The target is an IrrE N-terminal-like domain-containing protein from Schleiferilactobacillus.

Target sequence: MIVTMDEEYQELFNQVLDYARRRGVGFILTKELQPDTPSASDPAKSLVVINMCWRDQKQLPYIAAHEIGHCLDGDGSSILYFTTTANHSKYEYHANKKAFEILLPLTIDGDCQPDQINAVDWMGKLHIPSWEVDSVQESVAEYLF

Starting minibinder sequence: MKNLEFEIYEEDLDDEEYKSYLKEFVKGFELLAKGGLSDEERKKLIDMFWDTLEKLVELKEKQ

Structure prediction before any mutation:
């Protein structure tokens, strides 16, 4: 698992954890969960738990950014959030927007021309669900324009 | 828990108390992730889950 993770994805994942450190979000990494067990966050504790055995290893940087995103809003309840399914709640929308705010500067040169960015390709490399395309396009516009 | 950075693996300590709490941590997390609990059951399990996590951290730091 760890040995098979592409060096580029491992570096991105580490950069996402560096972001968490700078924002005061704690994290627990574990290999003891099942491959289909979603990662989780508790905003009240400013803490995320990342399943390092997650079945889709290329998705881990996005998953981490998403869970960290739950912790960045500050007003959340003490509810433990799991990244379980396509959930269209306001909390999931906002967590995804925060995740893209974390990931875009780490992956896309801010000097890129708008026509050099393919949101669908970017989402495909990070295994971001296709139904997020509108929010990704919003975030790309906010980042570049 | 603020600023907590931990990796939690079975091989981290050859200690039965640690391994026992690790089993509880895993069991609690898997039950929470599975869902289907009443609100009261979920709240109790979340509290126990965090207590278990704190104990795991204490045991690792004691080493």
């Amino acid at each position: 698992m760890i040995v098979t993770m592409d060096e580029e994805y491992q570096e991105l994942f580490n950069q996402v954890l560096d972001y968490a450190r700078r924002r005061g979000v704690g994290f627990i990494l574990t290999k003891e969960l099942q491959p289909d067990t979603p990662s989780a966050s508790d905003p009240a504790k400013s803490l995320v738990v990342i399943n390092m055995c997650w079945r889709d290893q290329k998705q881990l940087p996005y998953i981490a950014a998403h869970e960290i995103g739950h912790c960045l809003d500050g007003d959340g309840s003490s509810i433990l959030y799991f990244t379980t399914t396509a959930n269209h709640s306001k909390y999931e929308y906002h967590a995804n927007k925060k995740a893209f705010e974390i990931l875009l500067p780490l992956t896309i040169d801010g000097d890129c021309q708008p026509d050099q960015i393919n949101a669908v390709d970017w989402m495909g490399k990070l295994h971001i669900p296709s139904w997020e395309v509108d929010s990704v396009q919003e975030s790309v516009a906010e980042y570049l324009f | 828990m603020k600023n907590l950075e931990f990796e939690i693996y079975e091989e981290d300590l050859d200690d039965e108390e640690y391994k026992s709490y690790l089993k509880e941590f895993v069991k609690g997390f898997e039950l929470l992730a599975k869902g289907g609990l009443s609100d009261e059951e979920r709240k109790k399990l979340i509290d126990m889950f965090w207590d278990t996590l704190e104990k795991l951290v204490e045991l690792k730091e004691k080493q």

All structures here are computed, and every effect on binding is a prediction rather than a measurement.

The first mutant changes the binder's glutamate 10 to lysine and tryptophan 50 to phenylalanine, and its predicted binding is stronger than the starting design's. Lys10 keeps a backbone hydrogen bond to target Glu32 while removing a like-charge pairing, which plausibly helps. Phe50 still rests against target Asp42 and Lys45 but gives up the Asp42 hydrogen bond and the Leu47 contact, and binder Glu11 loses its salt bridge to target Lys31. Neither change can be credited alone. This mutant becomes the template, the best design so far, on which further changes are made.

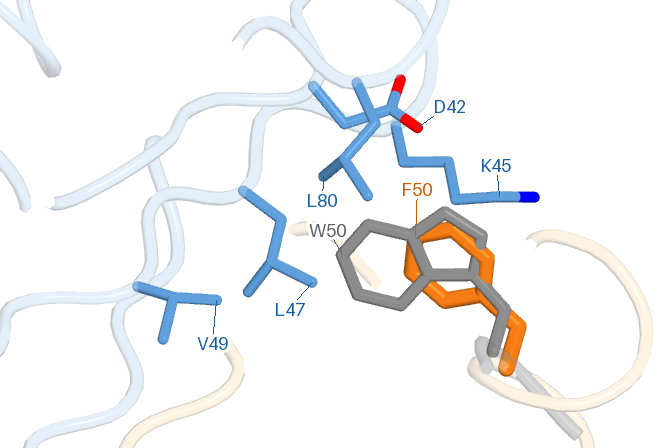
Tryptophan 50 (gray, old) to phenylalanine (orange, new), with target Asp42, Lys45 and Leu47 in blue. Each close-up shows one of several predicted models, with close polar atoms joined by dashes; the text goes by what most predictions agree on, which may be fewer bonds.

With glutamate 5 to tyrosine, lysine 10 to leucine, phenylalanine 29 to leucine and glutamate 30 to aspartate, affinity is expected to fall sharply. No reliable complex emerges. The changes put at risk Glu5's salt bridge to target Arg21 and Phe29's packing against target Leu33, Thr37, Ala40, Val49 and Phe82.

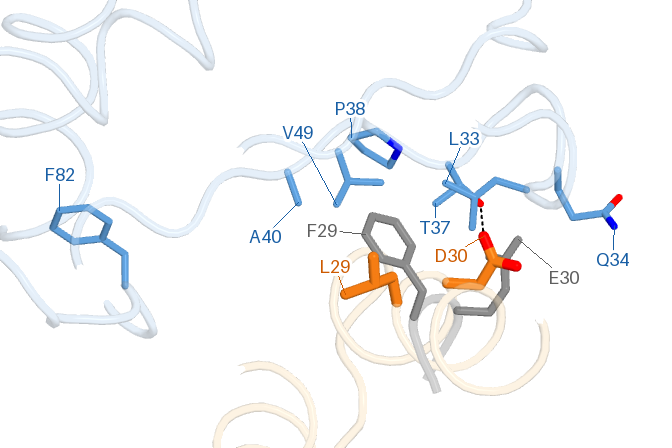
Phenylalanine 29 to leucine and glutamate 30 to aspartate, near target Leu33, Thr37 and Phe82.

After phenylalanine 6 to leucine, modeled engagement remains about steady, and the template is kept. Either residue pairs with target Phe27 and Leu29 through main-chain hydrogen bonds, which need no aromatic ring.

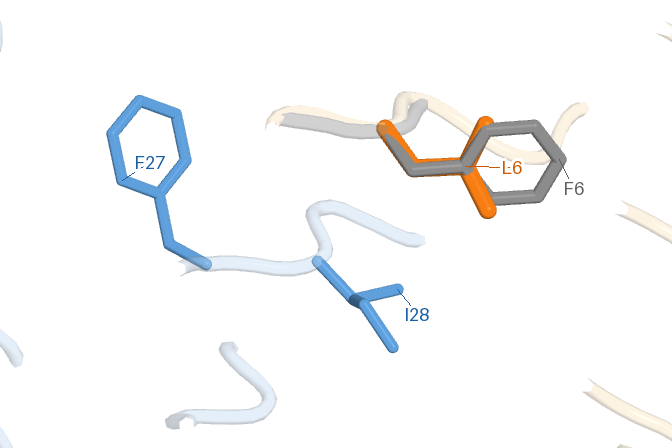
Phenylalanine 6 to leucine, beside target Phe27 and Ile28.

Per the model, leucine 4 to tyrosine with phenylalanine 6 to proline greatly lowers affinity. The binder cannot be placed with confidence. Both positions normally bond to the backbone of target Phe27, and proline, lacking an amide hydrogen, may break this strand pairing.

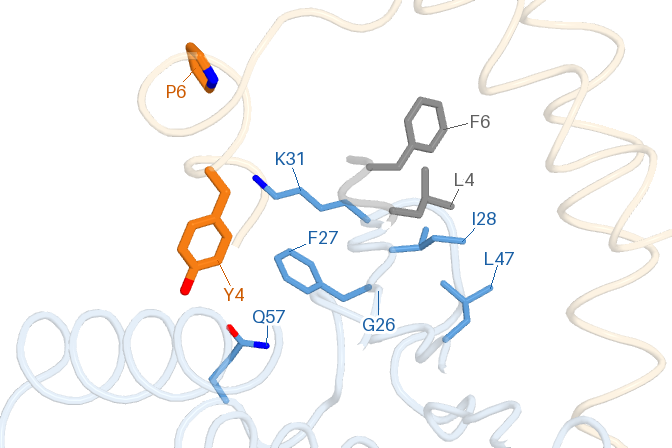
Leucine 4 to tyrosine and phenylalanine 6 to proline, overlaid on the template's pose near target Phe27, Ile28 and Leu47.

Tyrosine 9 to aspartate is a predicted gain for binding. Tyrosine only lies against target Lys31, whereas aspartate keeps that contact and hydrogen-bonds to Thr30 and the Lys31 backbone. These bonds apparently outweigh the nearby negative charge of target Glu32, and Asp9 enters the template.

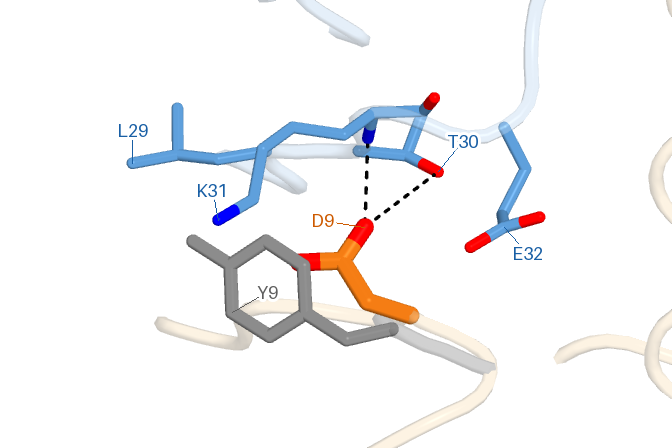
Tyrosine 9 to aspartate, beside target Thr30, Lys31 and Glu32.

For phenylalanine 6 to isoleucine, glutamate 30 to threonine, leucine 32 to glutamate and phenylalanine 50 to tryptophan, computed binding is far weaker than the template's. The pose is uncertain, but possible causes are a charge where binder Leu32 met target Phe82 and loss of Glu30's hydrogen bonds.

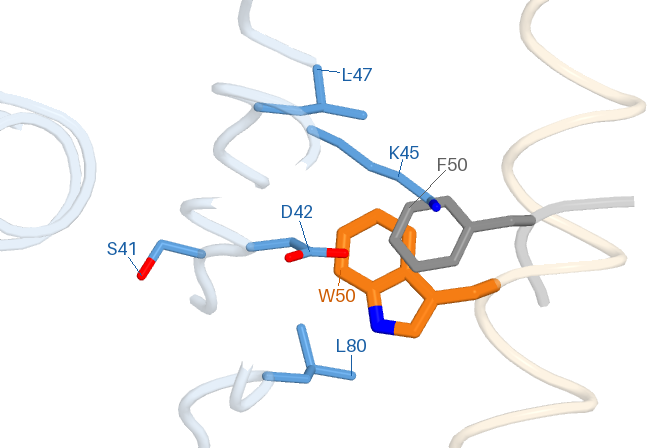
Phenylalanine 50 to tryptophan, near target Asp42, Lys45 and Leu47.

With glutamate 30 to aspartate alone, affinity is predicted to decrease. Glu30 lies along target Leu33, Gln34 and Thr37, hydrogen-bonding to the Gln34 backbone and to Thr37. Asp30 only grazes Leu33 and Thr37. Since the charge is unchanged, the shorter reach is the likely cause.

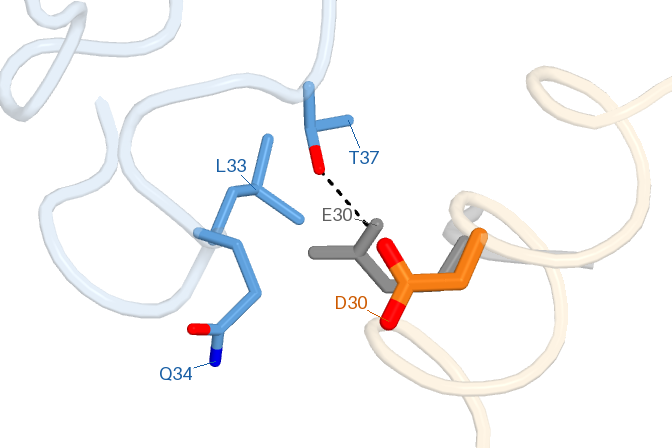
Glutamate 30 to aspartate, beside target Leu33, Gln34 and Thr37.

In the leucine 22 to tyrosine mutant, modeled engagement fades markedly. Tyr22 retains contact with target Glu32 and bonds to Thr30 and the Lys31 backbone, while binder Phe25 gains contact with Thr30. However, binder Asp9 loses its bonds to those same partners, and Lys10 its backbone bond to Glu32. The larger ring appears to compete with the binder's own loop.

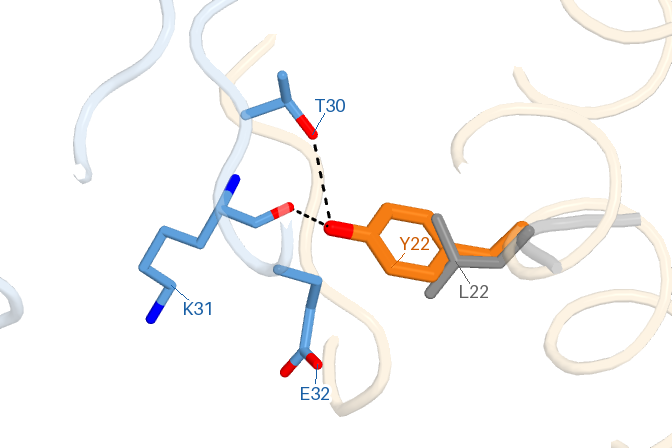
Leucine 22 to tyrosine, beside target Thr30, Lys31 and Glu32.

Combining asparagine 3 to aspartate, aspartate 9 to arginine, leucine 22 to proline and phenylalanine 29 to isoleucine greatly lowers predicted affinity. Without a dependable structure, explanations are tentative: proline may distort the binder's first helix, arginine may repel target Lys31, and isoleucine may underfill Phe29's site.

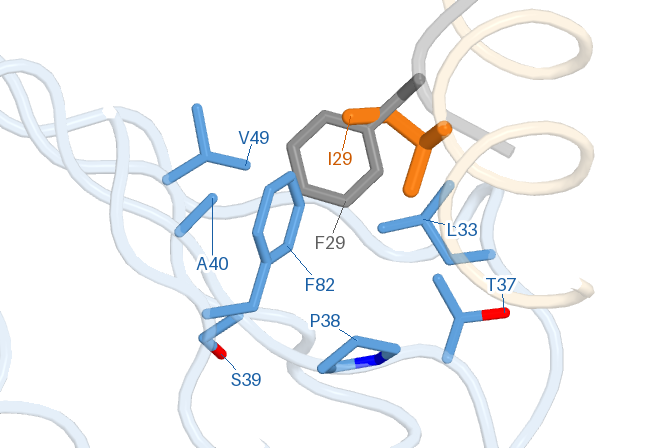
Phenylalanine 29 to isoleucine, among target Leu33, Ala40, Val49 and Phe82.

Phenylalanine 6 to valine, isoleucine 8 to serine, alanine 33 to phenylalanine and arginine 42 to valine amount to a large predicted loss. No trustworthy arrangement is found. In the template, Ile8 touches target Ile28, Ala33 fits against target Pro38 and Phe82, and Arg42 bonds to the backbone of target Leu80. Any of these could suffer.

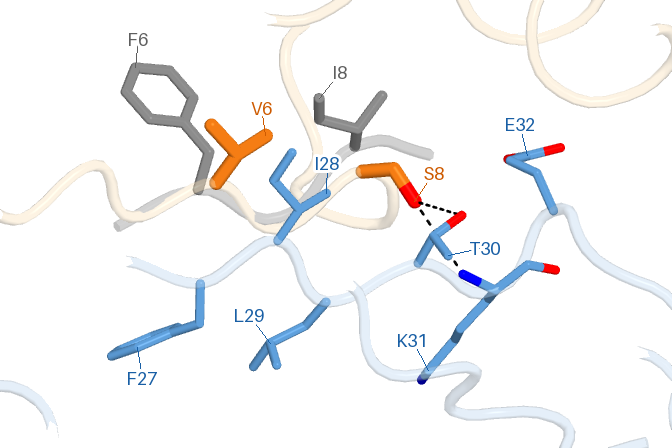
Isoleucine 8 to serine and phenylalanine 6 to valine, along target Phe27 through Glu32.

For lysine 2 to valine, phenylalanine 6 to lysine, aspartate 9 to tyrosine and valine 26 to asparagine, computed binding is far below the template's. The complex is too uncertain to show why, although the mutant undoes the favorable Asp9 change and replaces Val26, which sat against target Glu32.

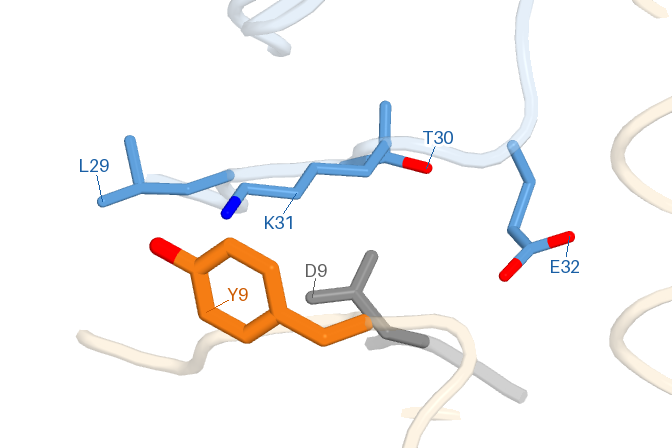
Aspartate 9 to tyrosine, near target Thr30, Lys31 and Glu32.

With asparagine 3 to threonine, glutamate 5 to valine, isoleucine 8 to serine and phenylalanine 25 to histidine, affinity is expected to drop steeply. Placement is again unresolved. Valine cannot form the salt bridge to target Arg21, and Ser8 and His25 may be too polar for the surface around target Ile28.

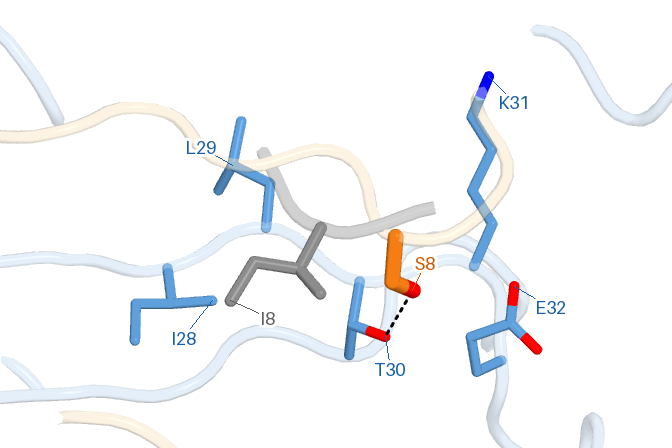
Isoleucine 8 to serine, near target Ile28, Leu29 and Thr30.

After leucine 4 to valine and glutamate 30 to glutamine, modeled engagement weakens. Val4 preserves the contacts with target Phe27 and Ile28 and adds Leu47. Gln30 still meets target Leu33 but loses the bonds to Gln34 and Thr37. Position 30 is thus the likelier cause, suggesting that the carboxylate matters as well as length.

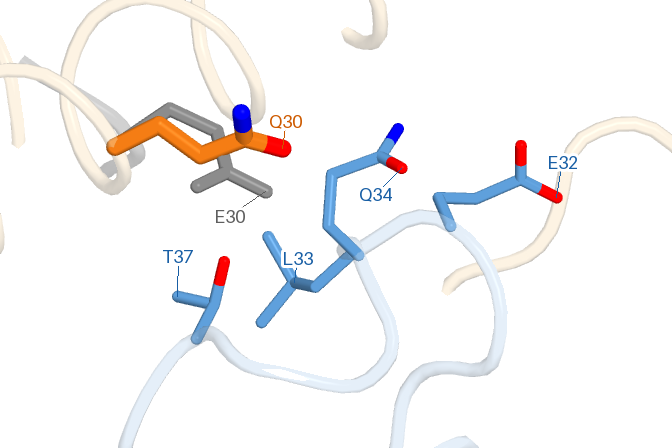
Glutamate 30 to glutamine, beside target Leu33, Gln34 and Thr37.

Per the model, asparagine 3 to glycine, glutamate 7 to valine, isoleucine 8 to leucine and phenylalanine 50 to tryptophan leave affinity about unchanged, so the template stays. Leu8 reproduces the contacts of Ile8, and Val7 largely withdraws from target Leu29. Trp50 regains the bond to target Asp42 and the contact with Leu47, but neither this nor added packing elsewhere yields a net benefit.

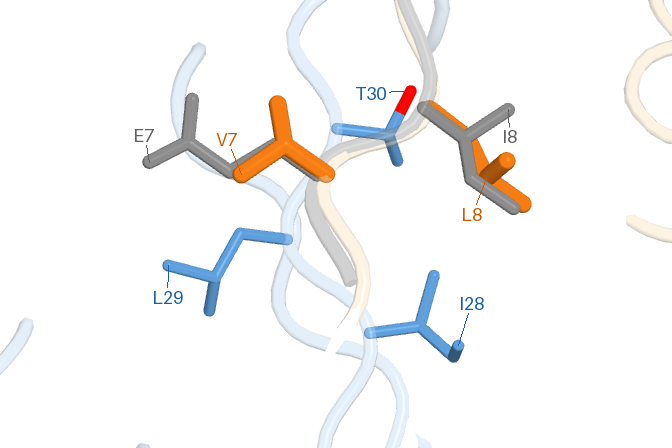
Isoleucine 8 to leucine and glutamate 7 to valine, along target Ile28, Leu29 and Thr30.

Aspartate 9 to glutamate with leucine 53 to methionine is a predicted loss for binding. Glu9 keeps the bond to the target's Lys31 backbone but touches Thr30 without bonding, and remains near the like-charged Glu32. Binder Met53 still meets target Ile28 and, like binder Leu4, gains contact with Leu47. The longer acid may fit less well, though its effect is not isolated.

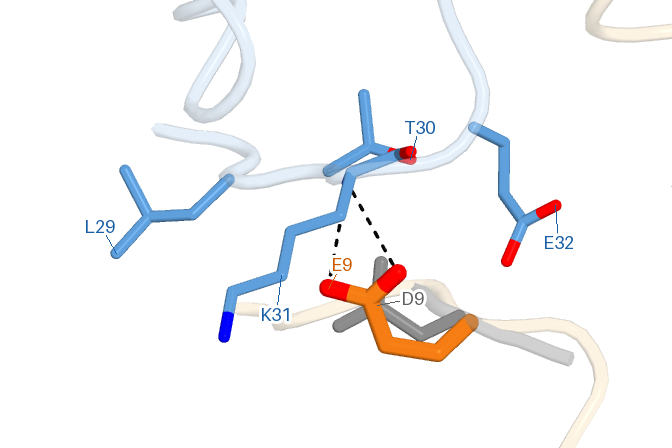
Aspartate 9 to glutamate, beside target Thr30, Lys31 and Glu32.

For asparagine 3 to glycine, phenylalanine 6 to leucine, glutamate 7 to serine and isoleucine 8 to valine, computed binding is stronger than the template's, and all four changes are carried forward. The strand's backbone bonds persist, yet Ser7 only brushes target Leu29, Val8 loses the packing against target Ile28, and Asp9 loses its bond to target Thr30. Gly3 makes only glancing contact. The contacts do not explain the gain.

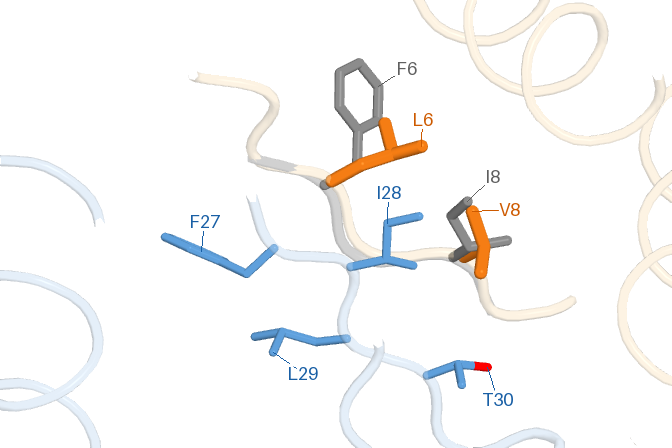
Isoleucine 8 to valine and phenylalanine 6 to leucine, along target Phe27 through Thr30.

With methionine 1 to aspartate, valine 8 to leucine, leucine 22 to histidine and valine 26 to tyrosine, affinity is predicted to decrease greatly. Asp1 abandons methionine's contacts with target Lys45 and Leu47. His22 stays against target Glu32 and Tyr26 gains a bond to target Thr30, but binder positions 6 and 8 lose their backbone bonds to target Leu29. Since Leu8 is tolerated in an earlier mutant, crowding by Tyr26 may be loosening the strand.

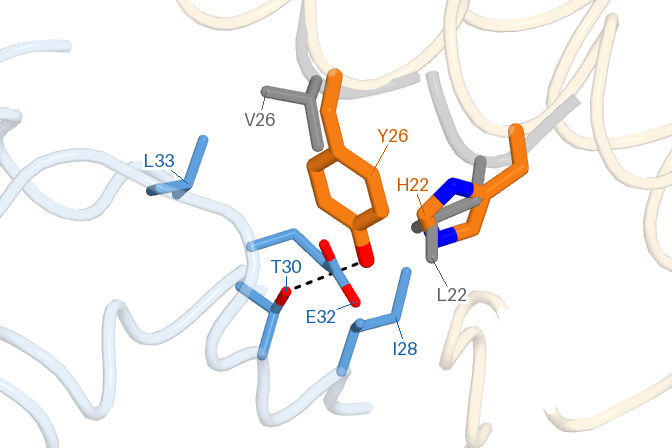
Valine 26 to tyrosine and leucine 22 to histidine, near target Thr30, Glu32 and Leu33.

After glutamate 30 to lysine and phenylalanine 50 to serine, modeled engagement fades sharply. Lys30 loses the bonds to target Gln34 and Thr37. Ser50 hydrogen-bonds to target Asp42 but lacks the ring that covered Asp42 and Lys45. Both losses may contribute.

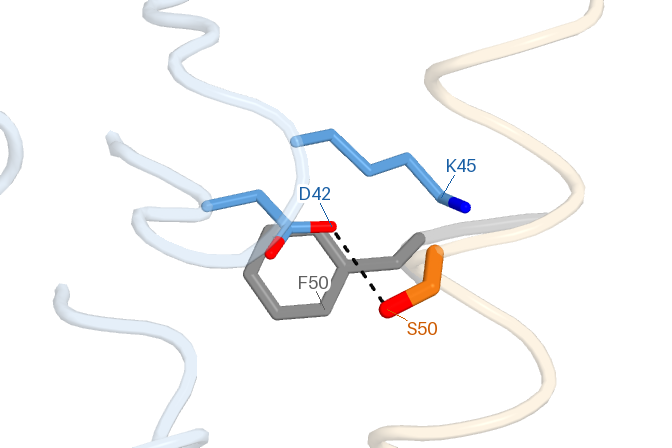
Phenylalanine 50 to serine near target Asp42 and Lys45, with the template overlaid on the mutant's pose.

The best design carries Gly3, Leu6, Ser7, Val8, Asp9, Lys10 and Phe50. It has a confidently modeled interface and is predicted to bind far better than the starting design.

Final sequence: MKGLELSVDKEDLDDEEYKSYLKEFVKGFELLAKGGLSDEERKKLIDMFFDTLEKLVELKEKQ

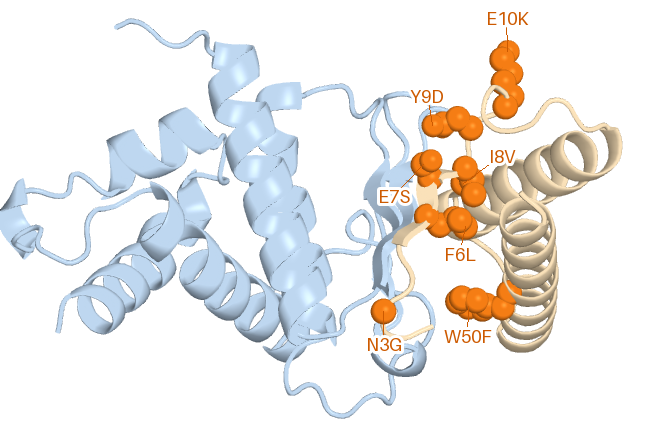
The final complex, with the target pale blue, the binder pale orange and side chains that differ from the start as orange spheres.

The predictions favor a binder whose backbone at positions 4, 6 and 8 pairs with target Phe27 through Thr30, with Glu5 forming a salt bridge to target Arg21. Moderate aliphatic side chains suffice at 6 and 8. In the following loop, aspartate is favored at 9, beside target Lys31, and lysine at 10 plausibly suits target Glu32.

On the binder's helices, the favored designs keep Phe29 in the largely hydrophobic patch around target Leu33, Val49 and Phe82, supported by binder Leu32 and Ala33. They also keep glutamate at 30 to bond with target Gln34 and Thr37, arginine at 42 to reach target Leu80, and an aromatic ring at 50 against target Asp42 and Lys45.

The predictions argue most directly against shortening Glu30 or placing tyrosine at 22. On evidence from combined changes only, they also disfavor other replacements of Glu30, proline in the strand or first helix, serine at 8, a bulky ring at 26 and smaller residues at 29. New hydrogen bonds appear to offer little when they displace those of the binder's strand and loop.